# Tuning a nanobody against an Actinocatenispora N-acetyltransferase domain

The target is an N-acetyltransferase domain-containing protein from Actinocatenispora, and the sequence here may be just one domain of it. The site spans proline-rich loops, neighbouring strands, and a helix with both hydrophobic and arginine side chains.

Target sequence: MISVRPVPPDDAALTTLGVADPPPWALCLLAERDGTAVGCCVLTGAPPGPPGVVELVRIDTLVVLPGVAGAERALLTAAERFAARLGASAVLLAEYRPGIEVAGYRPTDDGYRKPLPQR

Starting nanobody: QVQLVESGGGLVQAGGSLRLSCAASGFSEPPLRMGWYRQAPGKEREFVAAIWTKSGSTYYADSVKGRFTISRDNAKNTVYLQMNSLKPEDTAVYYCAVIGSDPDDPLDLDYYWGQGTQVTVSS

Backbone model:
């Protein structure tokens, strides 16, 4: 079972997974399996604002350990749910990942975007 | 129902101090992160400071480091921003910003915003 939870930017698990020095405003998500960190992502983008001012949530970093099934999907799902709650119209993934098109991401001039249902 | 109540804004001369407060209520779990953003006329809203409630870790924008201090009262879900050595460029509407669980759907995280409090720093 993969669980995802937010952690502060200085959480030791982020450093262990090779994520250095996220911006202080970032929301960092940590994926765990049986209490062991197996992946993480760093969410940035437009500053949040009232109401529905966030256009885009950006995933700057997405790291998963090799061979951990479901960790990437769990992180993407959590990021997309958070972005939808903010009223964002899309999630932007900065770097290509194999198979990301099946998850609904399409190439753009600034990375890979997945449109979100508008609320 | 989640509510954020900001106070402490006002007019102050350059070099002066103000202390902002934000009281959070209506959360079913303690908020995860509490903080402040600001927006000056004609500018983008920018991050000022944040505190993570469990660890107590604090984070600041470079422009306010050494002058502003964020803190919180654990018992009251209240965050404070002590602003010292204020400059005219600190003039902005300051917004309390809270990340916490949605009381109606505790598995979802959401951002909550105050209505803002005006800080004006005169020369």
């Amino acid at each position: 079972m993969i669980s995802v939870r937010p952690v502060p930017p200085d959480d030791a698990a982020l450093t262990t997974l090779g994520v250095a020095d996220p911006p202080p405003w970032a929301l960092c998500l940590l994926a765990e399996r049986d209490g062991t960190a197996v992946g993480c992502c760093v969410l940035t983008g437009a500053p949040p604002g009232p109401p529905g001012v966030v256009e885009l949530v950006r995933i700057d970093t997405l790291v998963v350990l090799p061979g951990v099934a479901g960790a990437e999907r769990a992180l993407l799902t959590a990021a997309e749910r958070f972005a939808a709650r903010l009223g964002a119209s899309a999630v932007l993934l900065a770097e290509y990942r194999p198979g990301i098109e099946v998850a609904g991401y399409r190439p753009t001039d600034d990375g890979y975007r997945k449109p979100l249902p508008q609320r | 129902q989640v509510q954020l109540v900001e106070s402490g804004g006002g007019l102050v001369q350059a070099g002066g101090s103000l202390r902002l407060s934000c009281a959070a209520s209506g959360f079913s779990e303690p908020p995860l992160r509490m903080g402040w953003y600001r927006q000056a006329p004609g500018k983008e809203r920018e991050f000022v400071a944040a505190i993570w409630t469990k660890s107590g870790s604090t984070y600041y924008a470079d422009s306010v480091k050494g002058r502003f201090t964020i803190s919180r009262d654990n018992a009251k879900n209240t965050v404070y921003l002590q602003m010292n050595s204020l400059k005219p460029e600190d003039t902005a509407v300051y917004y309390c910003a809270v990340i916490g669980s949605d009381p109606d759907d505790p598995l979802d995280l959401d951002y909550y915003w105050g209505q803002g409090t005006q800080v004006t720093v005169s020369s």

Numbering is sequential along each chain and follows no antibody scheme. All structures and binding effects here are model predictions, and experiments might show otherwise. Each round changes the best design so far, called the reference, and is compared with it.

## Round 1: Tyr59→Lys + Asp108→Arg

In the nanobody's CDR2, Tyr59 lies against target Pro9 and Pro24 and hydrogen-bonds to Asp10. In CDR3, Asp108 forms a salt bridge with target Arg81 and touches Arg85.

Predicted affinity decreases sharply, and no reliable complex emerges. Losing a ring among prolines and placing a positive charge beside arginines could each be responsible.

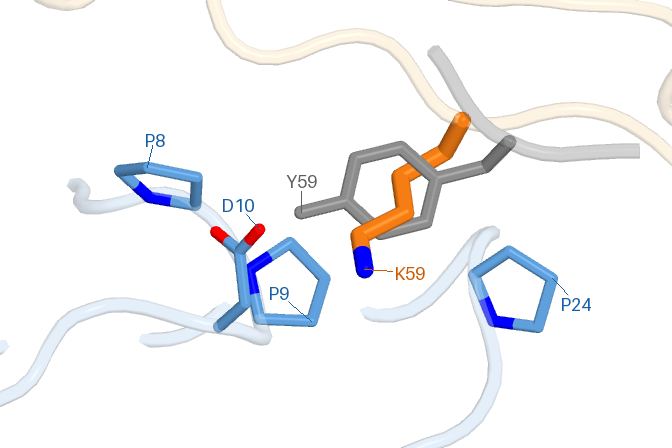
Tyr59→Lys beside target Pro8, Pro9, Asp10 and Pro24, with the old side chain gray, the new one orange and target residues blue. Here and below, any dashes link polar atoms that lie close in one sampled model; the text follows the consensus of the predictions, so the two can differ.

## Round 2: Arg33→Phe + Trp52→Leu

Arg33 in CDR1 hydrogen-bonds to the backbone of target Trp25, while Trp52 in CDR2 covers target Val7, Pro8 and Pro9.

This pair ranks worse, and its placement is uncertain. Phenylalanine cannot donate that hydrogen bond and leucine offers less surface than tryptophan, so either may contribute.

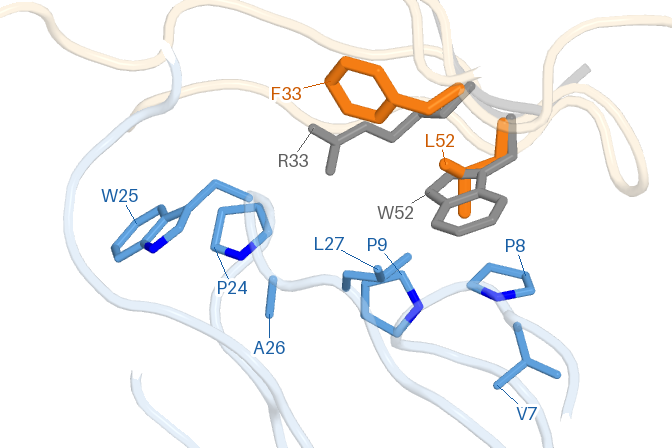
Arg33→Phe + Trp52→Leu laid onto the earlier pose, near target Val7 to Pro9 and Pro24 to Leu27.

## Round 3: Trp52→Met + Asp110→Glu

Trp52 rests on the target's Val7 to Pro9 stretch, and Asp110 in CDR3 forms a salt bridge with target Arg85.

The changes are predicted to impair binding severely. With no dependable pose to inspect, one guess is that flexible methionine poorly replaces a flat ring against prolines.

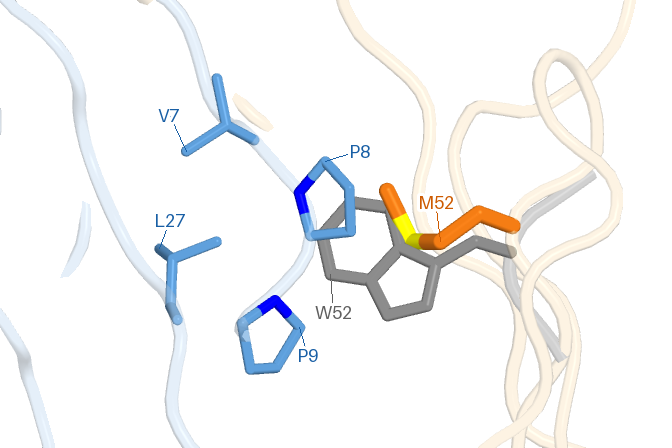
Trp52→Met beside target Val7, Pro8, Pro9 and Leu27.

## Round 4: Ser57→Thr + Asp110→Glu

Ser57 in CDR2 only grazes target Asp10, while Asp110 pairs with target Arg85.

Predicted affinity is about the same, and the reference stays. Thr57 remains marginal, and both Glu110 and the nanobody's Asp102 lack the former salt bridges to Arg85, though its Leu107 gains target Val4. Since Glu110 is tolerated here, Trp52→Met is the likelier cause of the previous result.

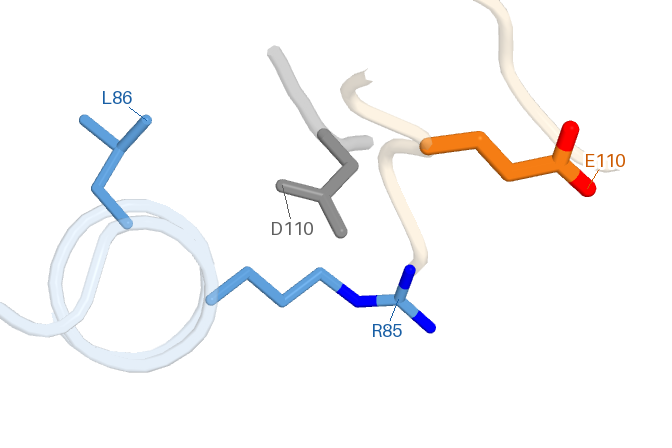
Asp110→Glu beside target Arg85 and Leu86.

## Round 5: Leu109→Ile + Asp110→Tyr

Leu109 in CDR3 touches target Pro6, and its neighbour Asp110 bridges to target Arg85.

Predicted affinity increases, and both changes enter the reference. Ile109 reaches target Arg5, Pro6, Leu29 and Phe82, and the nanobody's Ile99 settles on target Pro6 and Leu27. Tyr110 has no lasting contact, and salt bridges from positions 102, 108 and 110 are lost. Better hydrophobic packing plausibly outweighs those exposed charge pairs, though neither change is isolated.

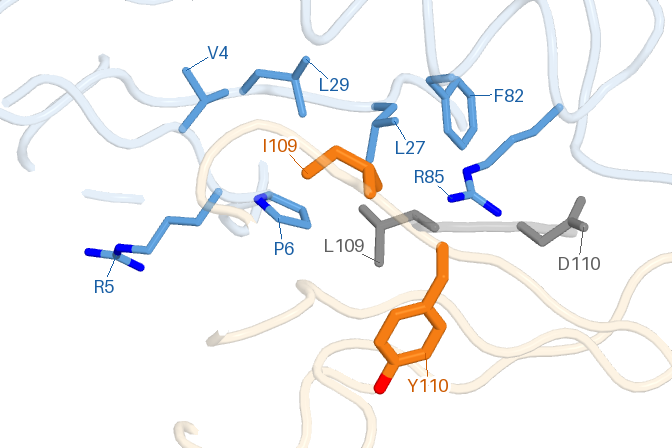
Leu109→Ile + Asp110→Tyr among target Val4 to Pro6, Leu27, Leu29, Phe82 and Arg85.

## Round 6: Ser57→Lys + Asp108→Glu + Tyr111→Trp

In this reference, Ser57 makes no consistent contact and Asp108 pairs with target Arg85. Tyr111 in CDR3 sits against target Pro48, Phe82 and Leu86.

The variant ranks far worse. Yet Lys57 gains a salt bridge to target Asp10, Glu108 pairs with Arg81, and Trp111 touches Leu27, Pro47, Phe82 and Leu86. Meanwhile, the nanobody's Ile99 loses its packing and its Asp105 loses target Arg81. Bulky tryptophan may displace CDR3, but the contacts do not establish a cause.

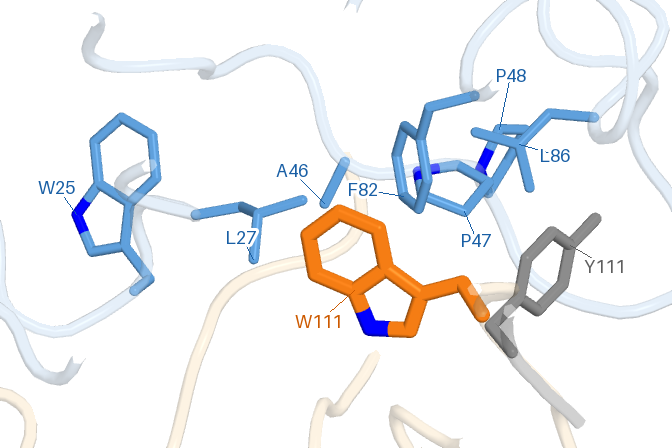
Tyr111→Trp among target Trp25, Leu27, Ala46 to Pro48, Phe82 and Leu86.

## Round 7: Thr53→Val + Leu107→Ala

Thr53 in CDR2 has no regular partner on the target. Leu107 in CDR3 nestles against target Val4, Ala74 and Thr77.

Predicted affinity is lower. Neither new residue holds a contact, and the nanobody's Ile99 and Asp105 disengage, although its Asp102 and Asp108 gain salt bridges. Removing leucine's anchor may let this version of CDR3 shift.

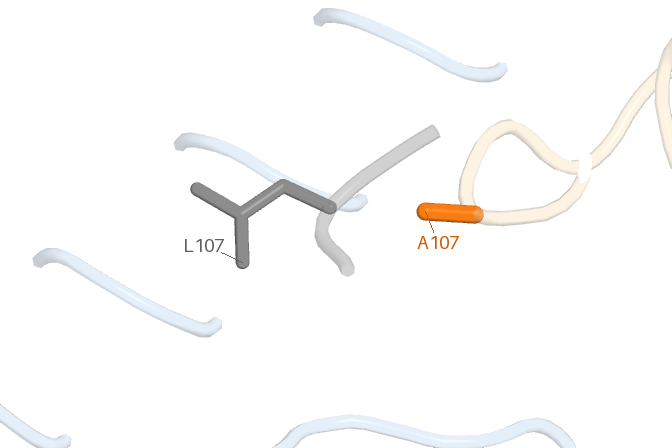
Leu107→Ala with the old binder laid onto the new pose and no target residue near enough to draw.

## Round 8: Ser57→Gly + Leu107→Trp + Asp108→Glu

Ser57 is essentially free, Leu107 contacts target Val4, Ala74 and Thr77, and Asp108 bridges to target Arg85.

Together these changes are predicted to impair binding. Gly57 and Trp107 find no stable partners, Glu108 switches to target Arg81, and the nanobody's Ile99 again loses its packing. A larger side chain apparently does not recover leucine's fit, though the other changes may also matter.

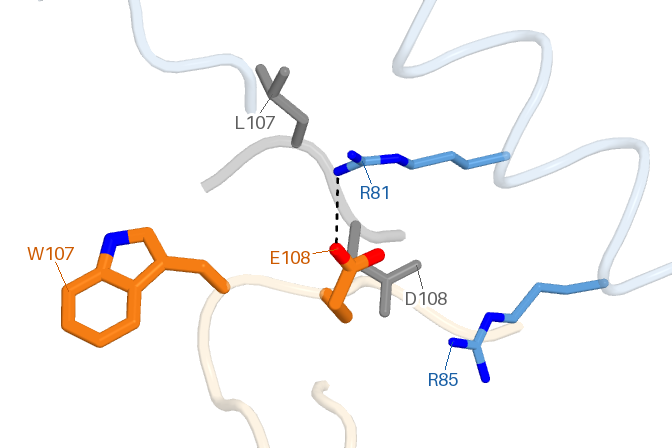
Leu107→Trp + Asp108→Glu near target Arg81 and Arg85, with the old binder laid onto the new pose.

## Round 9: Ser28→Thr + Leu107→Ala

Ser28 in CDR1 stays clear of the target, while Leu107 occupies the patch around target Val4.

The design ranks worse. Thr28 and Ala107 make no sustained contact, and the nanobody's Ile99 and Asp105 let go. The resemblance to round 7 points to their shared alanine as costly in this setting.

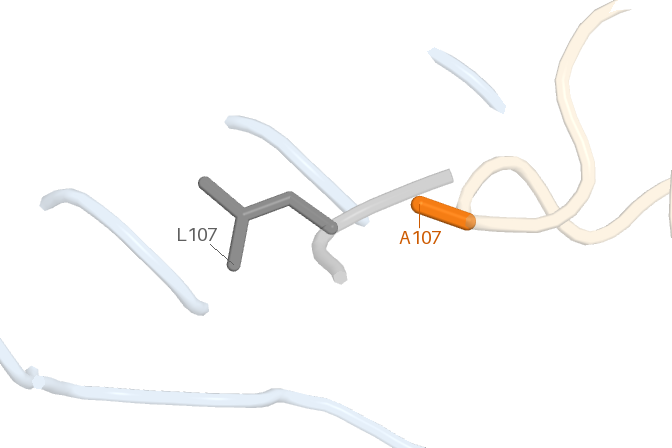
Leu107→Ala, shown with the old binder on the new pose, where no target residue is within drawing distance.

## Round 10: Leu32→Phe + Tyr59→Trp + Ser101→Gly

Leu32 in CDR1 touches target Pro6. Tyr59 lies along target Pro8 to Asp10 and Pro24, hydrogen-bonding to Asp10. Ser101 in CDR3 brushes target Val4 to Pro6.

Predicted affinity is essentially unchanged, so nothing is carried forward. Phe32 keeps Pro6, Trp59 keeps most of the packing without the hydrogen bond, and Gly101 loses touch. An aromatic ring at 59 may matter more than the hydroxyl, although shifting CDR3 salt bridges could mask a cost.

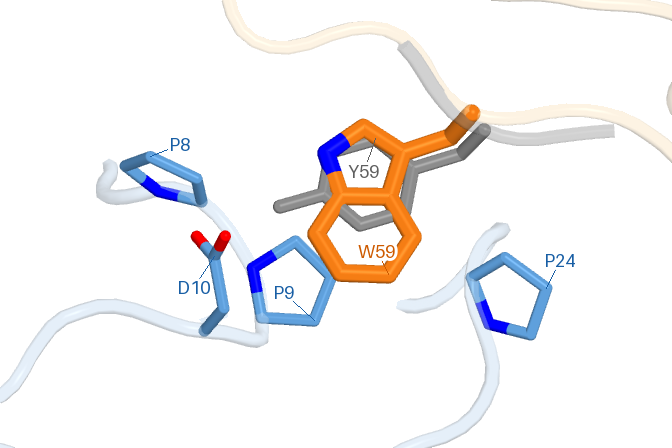
Tyr59→Trp beside target Pro8, Pro9, Asp10 and Pro24.

## Round 11: Ser28→Thr + Leu107→Ala + Tyr111→Met

Ser28 is away from the interface, Leu107 meets target Val4, Ala74 and Thr77, and Tyr111 meets target Pro48, Phe82 and Leu86.

The combination is predicted to improve binding, and all three changes join the reference. Thr28 remains free and Met111 contacts Phe82 and Leu86. Ala107 now touches target Val4 and forms a backbone-to-backbone hydrogen bond with it. The nanobody's Arg33, Asp108 and Tyr110 engage target Trp25, Arg81 and Arg85 respectively, although its Ile99 loses its packing.

Only Tyr111→Met separates this design from round 9, so it earns the credit in this background. Slimmer, flexible methionine may let CDR3 settle into a position that suits alanine at 107.

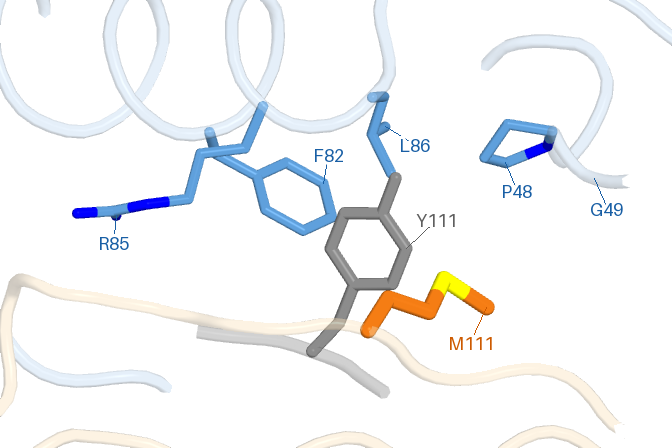
Tyr111→Met among target Pro48, Gly49, Phe82, Arg85 and Leu86.

## Round 12: Arg33→Asp + Tyr110→Ser

Arg33 donates a hydrogen bond to the backbone of target Trp25, and Tyr110 lies against target Arg85.

Predicted affinity is much lower. Asp33 makes no persistent contact, and Ser110 merely skims target Phe82 and Arg85. Aspartate cannot replace arginine as a donor and serine has little packing surface, so both losses could count.

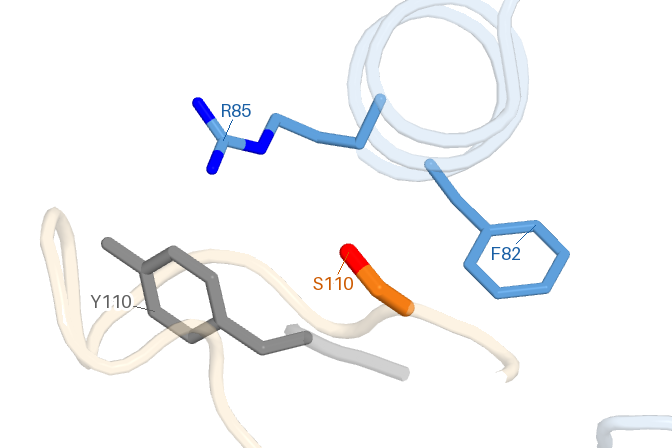
Tyr110→Ser beside target Phe82 and Arg85.

## Round 13: Arg33→Pro + Ser57→Ala

Arg33 reaches the backbone of target Trp25, whereas Ser57 has only glancing contact with target Asp10.

This variant ranks far worse and yields no trustworthy pose. Proline removes the donor and constrains the backbone, making it the stronger suspect. Every replacement of Arg33 has accompanied a decline, though always alongside another change.

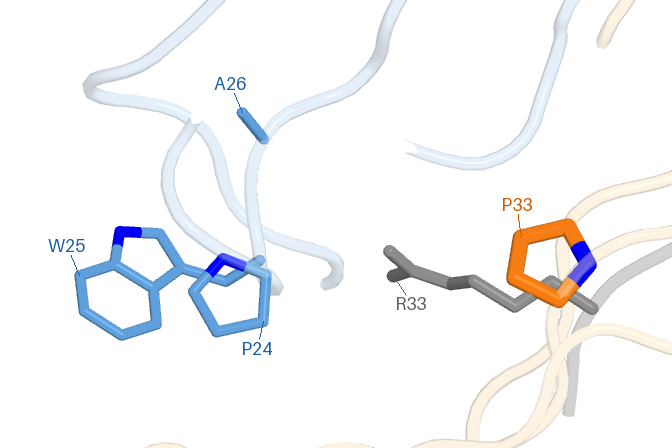
Arg33→Pro beside target Pro24, Trp25 and Ala26.

## Round 14: Ile109→Leu + Tyr110→Arg

Ile109 fits against target Pro6, Leu27 and Phe82, and Tyr110 rests on target Arg85.

Predicted affinity decreases. Leu109 keeps the same partners, while Arg110 brings a positive charge close to Arg85. Repulsion is the simplest reading, though leucine's shape may contribute.

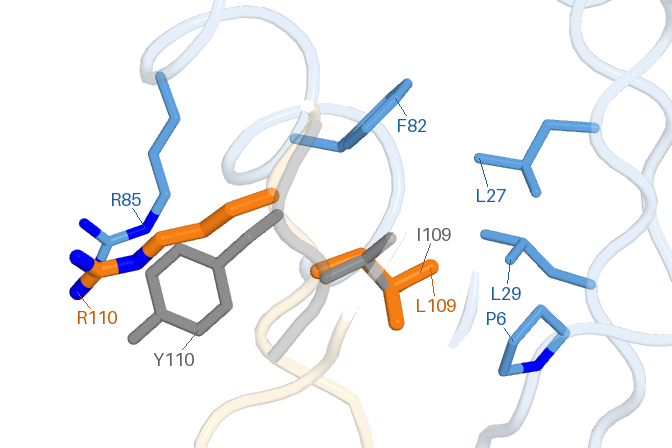
Ile109→Leu + Tyr110→Arg among target Pro6, Leu27, Leu29, Phe82 and Arg85.

## Round 15: Pro30→Thr + Gly100→Ala

Neither Pro30 in CDR1 nor Gly100 in CDR3 is in regular contact with the target.

The pair ranks better and is kept. Both new residues also stay off the target, but the nanobody's Ile99 regains target Leu27 and its Met111 trades target Leu86 for Pro48. Direct contacts do not explain the gain, which may come from altered loop shape.

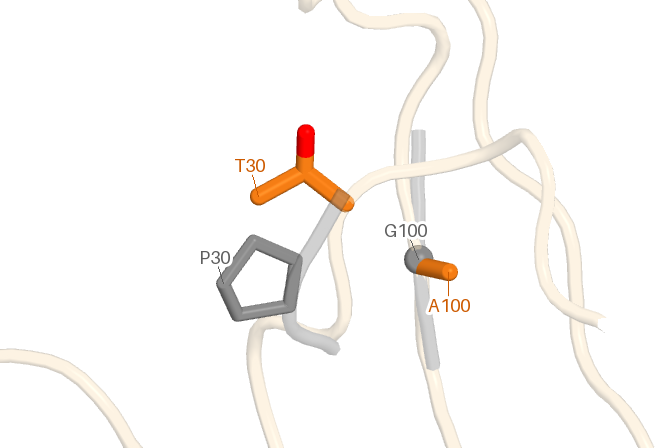
Pro30→Thr + Gly100→Ala with the old binder laid onto the new pose and no target residue close enough to show.

## The resulting design

The best design overall is that of round 15, carrying Ser28→Thr + Pro30→Thr + Gly100→Ala + Leu107→Ala + Leu109→Ile + Asp110→Tyr + Tyr111→Met. Its predicted affinity is far higher than the starting nanobody's, and its interface is modelled with confidence.

Final nanobody: QVQLVESGGGLVQAGGSLRLSCAASGFTETPLRMGWYRQAPGKEREFVAAIWTKSGSTYYADSVKGRFTISRDNAKNTVYLQMNSLKPEDTAVYYCAVIASDPDDPADIYMYWGQGTQVTVSS

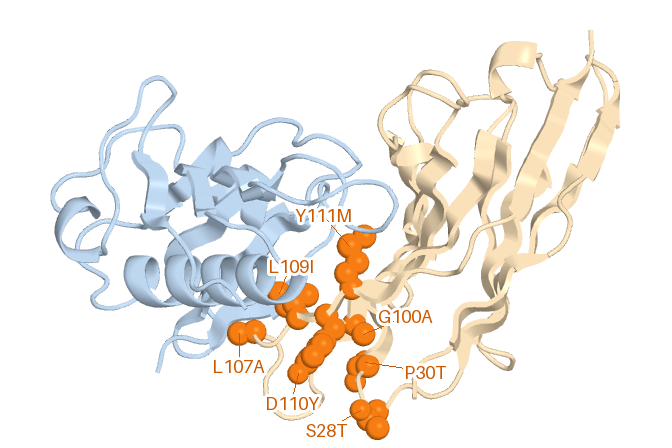
The final complex, with the target pale blue, the nanobody pale orange and side chains differing from the start as orange spheres.

## What this target wants

The predictions favor aromatic rings against the target's proline-rich loops: tryptophan at nanobody position 52, and tyrosine or tryptophan at 59. Framework Tyr37, Arg45, Phe47 and Trp113 also line these loops, but their importance is untested. Arginine is preferred at 33, where it can donate to the backbone of target Trp25.

In CDR3, the favored side chains are hydrophobic and moderate in size. Isoleucine at 109 covers target Pro6, Leu27 and Phe82, and methionine at 111 meets target Pro48 and Phe82. Alanine at 107 can bond to target Val4 through its backbone, but appears in improved designs only with Met111. Facing target Arg81 and Arg85, the predictions favor aspartate at 108 and tyrosine at 110.

Judging mostly from combined changes, avoid positive charge at 108 or 110, serine at 110, tryptophan at 107 or 111, and the loss of Arg33 or the rings at 52 and 59. Extra salt bridges alone are a poor guide to predicted binding here.